Student: The target is an archaeal UspA domain-containing protein, with this sequence: MEKSAFPNTLLIPTAGTLPAKERGQYLVEIARRLRARIYAVHVVEEGASPLKVADGEEALEVIKEYAEKAGIPVETYTLKGDIIKNLVEFAREKDVDLILVGSSEGRIIADWIRKDLVKTSPIPVAIVPYDFSLLL

The starting minibinder is: MEEIKKEMKKLQKLLYEKSDSKEIKKQINIVMDIADKNKIKIRLGAVLLLQAAVQKLDDEESSKLMSKLFKMAMKMN

This is the structural model for those sequences.
């Protein structure tokens, strides 16, 4: 642990159940190869409907199930408020050393959110495209 | 091995401090040069951190660095 390669503490933000099911296993496999622990986080924006809130919590359970099956330490959190601010503040509080964002061919995360997170985060943000995951 | 870890920590600090893109690019090249010269295998974690750093660059060279990084990752995996 003391000499394990970093990154070893990953933040995986999830937008909803469908992206979690499509990419969650790839992201967990990255964590497994890194021997990293996972913080899976969903941020609920002000005004989100109850259905959207429930979808986010189900997404966290999907990631948690994948991580548990792979033997990866995982914790899940639902946060409220500004997506970027919450992710960065959470990452600092938990000593996250890499924010890992999955993508798919479908539209899952708005480009402006991804660009803003990469631009503003002091913690490194890696974006794992579908074709990069084929290396796993 | 200790040298590349040290330079990766410097890169992480530059990202944390929101340093100028020129400084970040210089540090990226330092890390990659050490790996090439010593034939050090680039681990998945280092590839991901370097990819994150390249995304901070705001110039035409960022796409060239990303392509080089991807080729290095393919050789190591």
């Amino acid at each position: 642990m003391e000499k394990s390669a970093f990154p070893n503490t990953l933040l995986i933000p999830t937008a909803g159940t469908l992206p979690a099911k499509e990419r969650g296993q790839y992201l967990v496999e990255i964590a497994r190869r890194l021997r990293a622990r996972i913080y899976a986080v969903h941020v609920v924006e002000e005004g989100a409907s109850p259905l959207k809130v429930a979808d986010g919590e189900e997404a966290l359970e999907v990631i948690k199930e994948y991580a548990e099956k792979a033997g990866i330490p995982v914790e899940t959190y639902t946060l409220k408020g500004d997506i970027i601010k919450n992710l960065v503040e959470f990452a600092r509080e938990k000593d996250v050393d890499l924010i890992l964002v999955g993508s798919s061919e479908g539209r899952i995360i708005a480009d402006w959110i991804r660009k803003d997170l990469v631009k503003t985060s002091p913690i490194p943000v890696a974006i794992v495209p579908y074709d990069f995951s084929l290396l796993l | 091995m200790e040298e590349i870890k040290k330079e990766m920590k410097k890169l992480q600090k530059l990202l944390y401090e929101k340093s100028d893109s020129k400084e970040i690019k210089k540090q990226i090249n330092i890390v990659m040069d050490i790996a090439d010269k010593n034939k050090i295998k680039i681990r998945l974690g280092a590839v991901l951190l370097l990819q994150a750093a390249v995304q901070k660059l705001d110039d035409e060279e960022s796409s060239k660095l990303m392509s080089k990084l991807f080729k290095m990752a393919m050789k190591m995996n």

Tutor: Nothing here has been assayed, so every structure and every effect on binding is a model's prediction.

Student: What happens with I4F, I30K and Q55N?

Tutor: Together they are predicted to be helpful, and this mutant becomes the parent sequence. Binder positions 4 and 30 make no lasting target contact before or after. On helix 3, Gln55 lies against the target's Ile127, whereas the shorter Asn55 meets Val118 and hydrogen-bonds through its own backbone to Lys119. The binder's Tyr16 also gains a bond to the target's Arg92. These new bonds may help, but no edit can be credited alone.

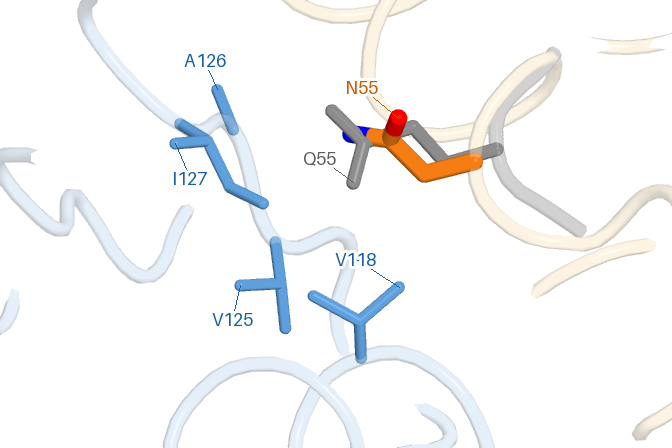
Q55N is shown near the target's Val118 and Ile127, with the old side chain gray, the new one orange and target residues blue. The close-ups each come from a single predicted structure, whose polar contacts are dashed; the description keeps to bonds found in a majority of the models.

Student: How about K18G, L44M and Q51G?

Tutor: That combination is predicted to be harmful, so the parent sequence stays. Met44 reaches more of the target than leucine does, adding Ile30, Arg33 and Phe132. But glycine has no side chain: loop position 18 loses the target's Pro122, and position 51 on helix 3 loses Ala126 and its hydrogen bond to the Ile127 backbone. Those losses probably outweigh the gain.

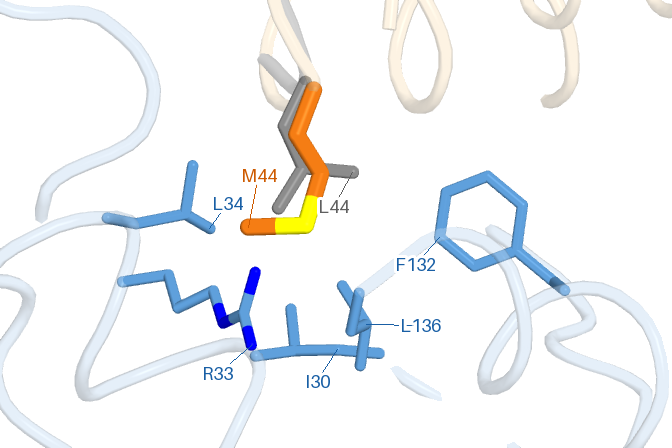
L44M is shown with the target's Ile30, Arg33, Leu34, Phe132 and Leu136.

Student: And Q51I with N77Q?

Tutor: The pair is predicted to be helpful and is carried forward. Ile51 gives up glutamine's bond to the target's Ile127 backbone, keeps Ala126 and adds Val128 and Phe132. That nonpolar surface plausibly suits a hydrocarbon side chain better than an amide. At the binder's tip, Gln77 retains asparagine's bond to the target's Leu135 backbone and also rests against that residue, so either edit could contribute.

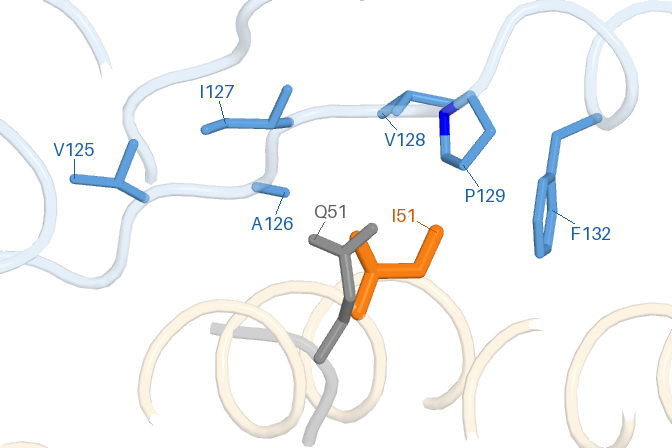
Q51I is shown beside the target's Ala126, Ile127, Val128 and Phe132.

Student: What do N29D, I51M and N55Q do?

Tutor: They are predicted to be harmless, with no real gain, and the parent sequence stands. Binder position 29 stays off the interface. Met51, still hydrophobic, keeps the target's Val128 and Phe132 but loses Ala126. In this parent sequence, Asn55 hydrogen-bonds to the target's Ile127 backbone, and Gln55 does the same while letting go of Val118. Either amide seems to serve.

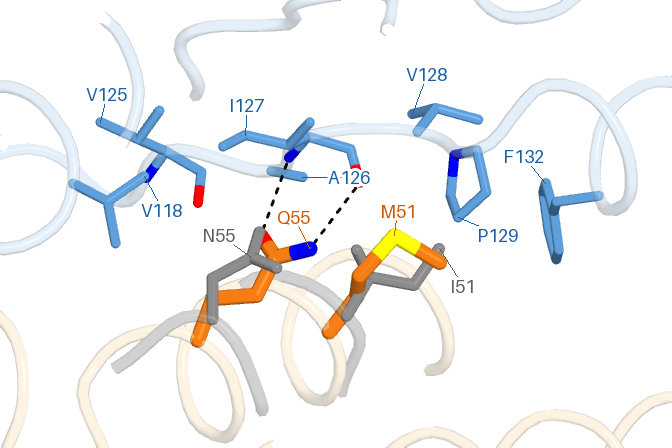
I51M and N55Q are shown with the target's Val118, Ala126, Ile127, Val128 and Phe132.

Student: What about L44Y and F70W?

Tutor: These are predicted to be very harmful, and neither is kept. Tyr44 retains leucine's contacts with the target's Ile30, Arg33 and Leu34 and adds Leu136. On helix 4, Trp70 touches Asp131, Phe132 and Leu135, just as phenylalanine does. However, the binder's Ile51 loses the target's Val128, and its Leu69 loses Phe132. The larger rings may disturb neighboring packing, though the contacts hardly explain so large a drop.

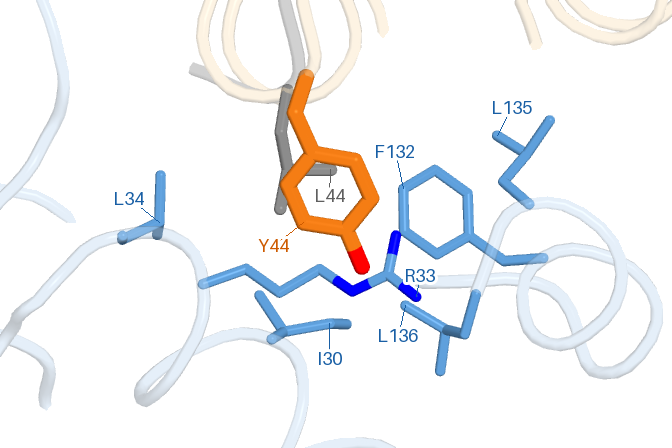
L44Y is shown with the target's Ile30, Arg33, Leu34 and Leu136.

Student: Suppose the edits are A52V, K56Y and A73I.

Tutor: The prediction is that they are very harmful, leaving no reliable bound arrangement, so they are dropped. In the parent sequence, Ala52 sits against the target's Pro124 and Ala126, Lys56 bonds to the Val118 backbone, and Ala73 touches Leu135. Branched valine may crowd the target's strand, or tyrosine may fail to replace lysine's bond, but the cause cannot be singled out.

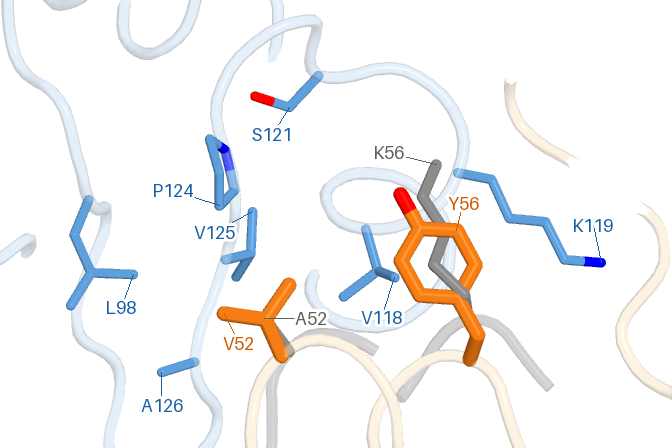
A52V and K56Y are shown near the target's Val118, Pro124, Val125 and Ala126.

Student: How does the mutant with V47Y and L48Y fare?

Tutor: It is predicted to be severely harmful, with no trustworthy complex, and is set aside. The parent sequence's Val47 and Leu48, neighbors on helix 3, touch the target's Phe132 and Leu98 respectively. Two bulky rings with polar hydroxyls probably fit poorly where these compact hydrocarbons sit.

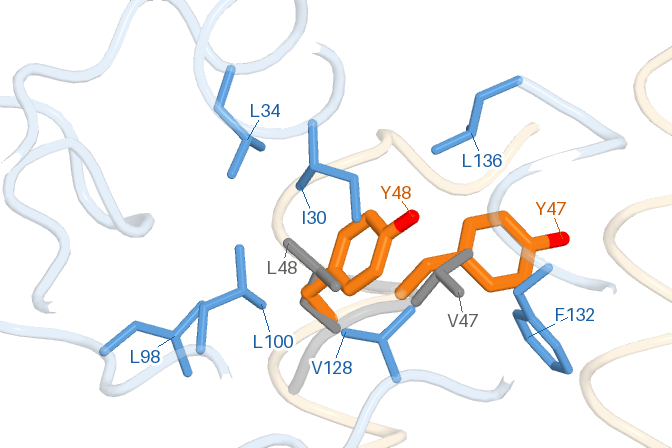
V47Y and L48Y are shown with target residues including Leu34, Leu98, Leu100 and Phe132.

Student: What comes of Y16F, A52W and F70L?

Tutor: They are predicted to be harmful, so the parent sequence holds. Phe16 on helix 1 keeps tyrosine's contact with the target's Pro124. Trp52 also keeps Pro124 but exchanges Ala126 for Val125, while Leu70 retains Phe132 and trades Asp131 and Leu135 for Pro129. The binder's Met66 and Leu69 both leave the target's Phe132, suggesting that the changed sizes unsettle helix 4.

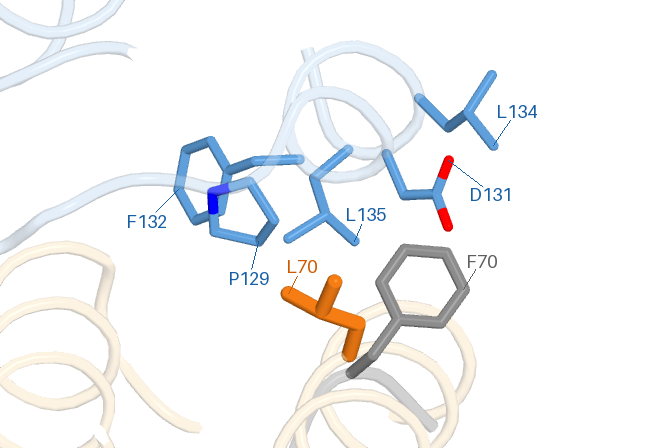
F70L is shown with the target's Pro129, Asp131, Phe132 and Leu135.

Student: And N55K, D58N and A73M?

Tutor: This set is predicted to be strongly harmful and is discarded; the binder has no dependable placement. In the parent sequence, Asp58 makes no stable target contact and Ala73 touches the target's Leu135. Asn55 lies against the target's Val118 and Ile127, bonding to the latter's backbone. A long, charged lysine may be unable to stand in for that amide, although the other edits could share the blame.

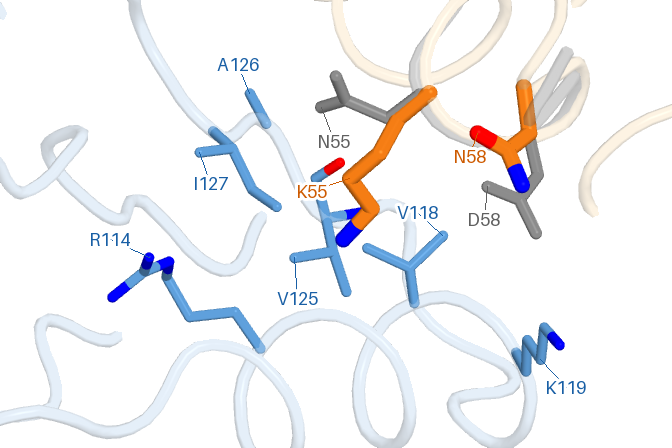
N55K and D58N, laid onto the parent sequence's pose, are shown near the target's Arg114, Val118, Lys119 and Ile127.

Student: What is the effect of L44F with L69V?

Tutor: A harmful one is predicted, and the parent sequence is unchanged. Phe44 keeps the target's Ile30, Arg33 and Leu34 and adds Leu136, while the smaller Val69 on helix 4 still touches Phe132. The binder's Lys56 stops resting against the target's Val118. The contacts explain little, but as with tyrosine, a ring at 44 reaches further without the mutant benefiting.

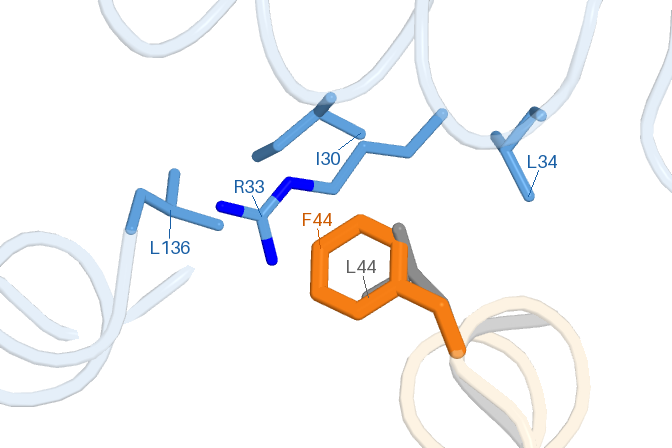
L44F is shown against the target's Ile30, Arg33, Leu34 and Leu136.

Student: How about I51W, K56N and M66L?

Tutor: These are predicted to be harmful too, and are not kept. Trp51 bonds to the target's Ile127 backbone and touches Pro129 and Phe132, but gives up Ala126 and Val128. Asn56 still touches the target's Val118 without lysine's backbone bond, perhaps because it is too short. Leu66 on helix 4 loses methionine's hold on the target's Pro129 and Phe132. The new bond apparently cannot offset the losses.

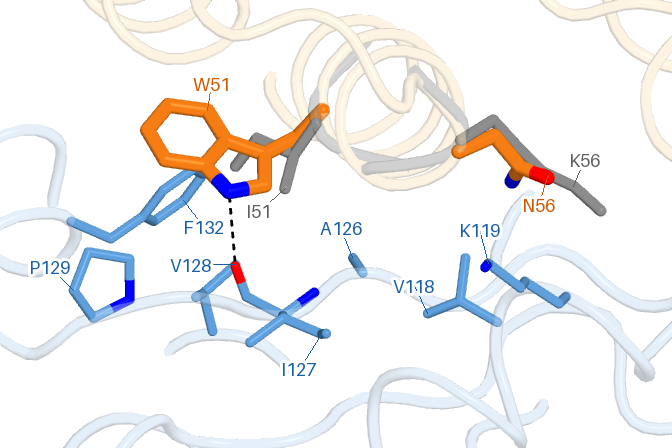
I51W and K56N are shown with the target's Val118, Ile127, Val128, Pro129 and Phe132.

Student: What happens with L44G and I51T?

Tutor: The two are predicted to be very harmful and go no further. Where Leu44 sits against the target's Ile30, Arg33 and Leu34, Gly44 only grazes Leu34 and Leu136. The smaller, polar Thr51 keeps the target's Phe132 but loses Ala126 and Val128. Both edits remove hydrophobic surface, and glycine may also weaken helix 3.

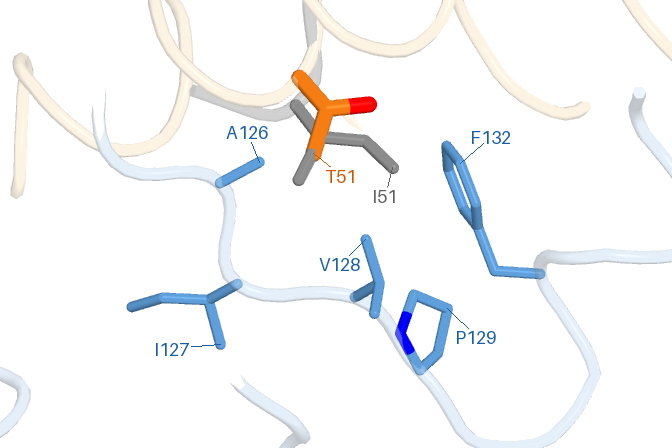
I51T is shown near the target's Ala126, Val128 and Phe132.

Student: And I51V, F70H and A73F?

Tutor: They are predicted to be harmless, an even trade that leaves the parent sequence in place. Val51 keeps the target's Ala126 and Phe132 but misses Val128. His70 preserves phenylalanine's contacts with the target's Asp131, Phe132 and Leu135, while Phe73 extends alanine's reach from Leu135 to Phe132 and Leu136. A gain at 73 may balance a loss at 51, and sheer bulk at 73 seems tolerable.

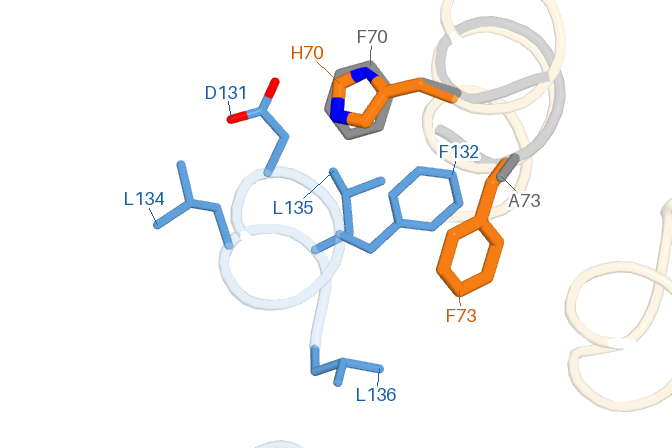
F70H and A73F are shown with the target's Asp131, Phe132, Leu135 and Leu136.

Student: What do M8I, M72E and A73V do?

Tutor: They are predicted to be helpful, making this mutant the new parent sequence. Binder positions 8 and 72 have no persistent target contact either way. Val73 touches the target's Leu135 as alanine does, with more nonpolar surface to offer. The binder's Ile51 gains the target's Pro129, while its Gln77 loses the bond to Leu135. Snugger packing is plausible, but the noncontacting edits could also matter through the binder's fold.

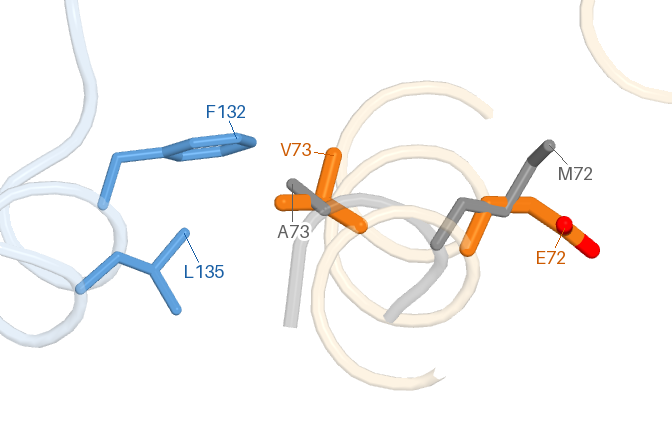
A73V and M72E are shown near the target's Phe132 and Leu135.

Student: How do N55M, K56W and M66Y fare?

Tutor: They are predicted to be highly harmful, yielding no convincing complex, and are dropped. The parent sequence's Asn55 and Lys56 bond to the target backbone at Ile127 and Val118 respectively, while Met66 lies against Pro129 and Phe132. Methionine cannot replace the amide's hydrogen bonding, and the two rings may crowd their sites.

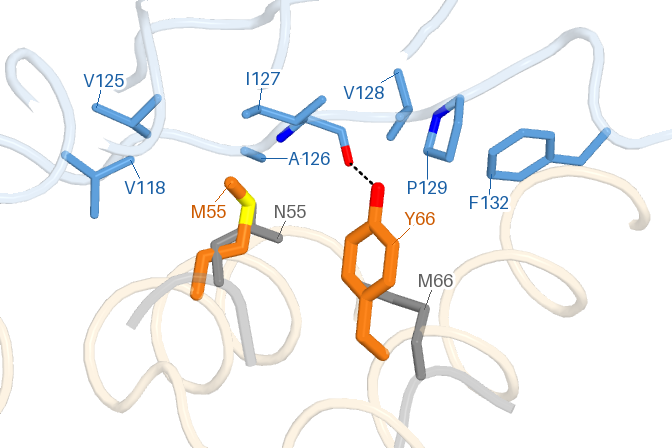
N55M and M66Y are shown with the target's Val118, Ile127, Pro129 and Phe132.

Student: What about L48T, I51Y and N55E?

Tutor: Again the edits are predicted to be very harmful and are not kept, as no bound position emerges with confidence. In the parent sequence, Leu48 touches the target's Leu98, Ile51 covers Ala126, Val128, Pro129 and Phe132, and Asn55 bonds to the Ile127 backbone. Threonine and tyrosine bring hydroxyls to nonpolar surfaces, and charged glutamate cannot donate a hydrogen bond as asparagine can. Any of these might be responsible.

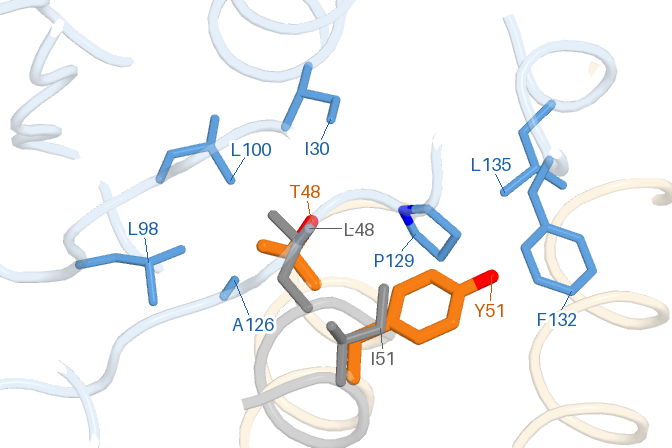
I51Y and L48T are shown near the target's Leu98, Ala126, Pro129 and Phe132.

Student: And S21K with K41E?

Tutor: That pair is predicted to be harmful, so the parent sequence remains. Neither position 21 on the binder's helix 2 nor position 41 in a loop holds a target contact before or after. The contacts give no explanation, though altered charges might affect the fold or longer-range attraction.

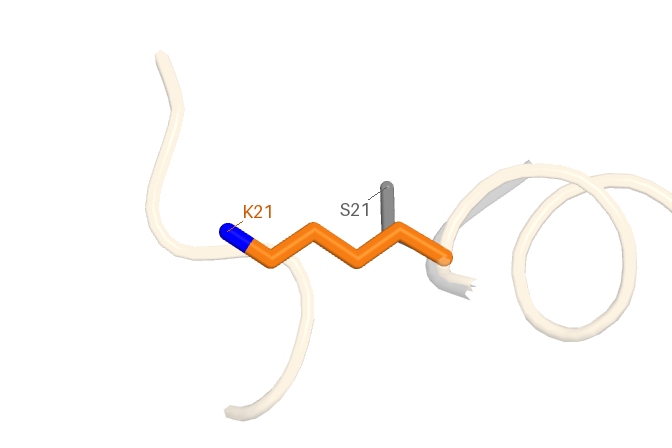
S21K is shown, with no target residue close enough to be drawn.

Student: Which design is best overall?

Tutor: The one carrying I4F, M8I, I30K, Q51I, Q55N, M72E, A73V and N77Q is predicted to be far better than the start, with a confidently modelled interface. Its sequence is: MEEFKKEIKKLQKLLYEKSDSKEIKKQINKVMDIADKNKIKIRLGAVLLLIAAVNKLDDEESSKLMSKLFKEVMKMQ

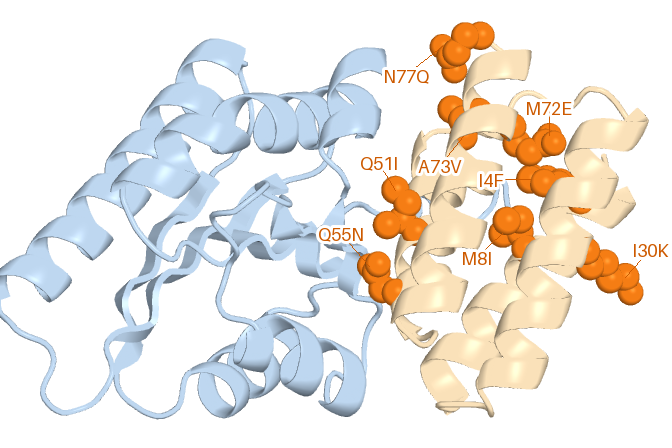
The whole final complex is shown with the target pale blue, the binder pale orange and side chains that differ from the start as orange spheres.

Student: So what does this target want from a binder?

Tutor: The predictions favor a hydrophobic helix 3 with polar anchors at its end. Leu44 meets the target's Ile30, Arg33 and Leu34, Val47 meets Phe132, Leu48 meets Leu98, and a small Ala52 fits against Pro124 to Ala126. Position 51 suits isoleucine, with methionine or valine tolerated. An amide at 55 and lysine at 56 bond to the target backbone at Ile127 and Val118.

On helix 4, Met66, Leu69 and Phe70 gather around the target's Phe132, while Val73 and Met74 cover Leu135. On helix 1, Leu15 and Tyr16 rest on the target's Pro124.

Since edits always come in groups, the cautions are inferences. The predictions argue against large rings at binder positions 44, 47, 48, 51, 52 and 56, glycine or threonine in place of helix 3's hydrophobic contacts, and losing the amide at 55.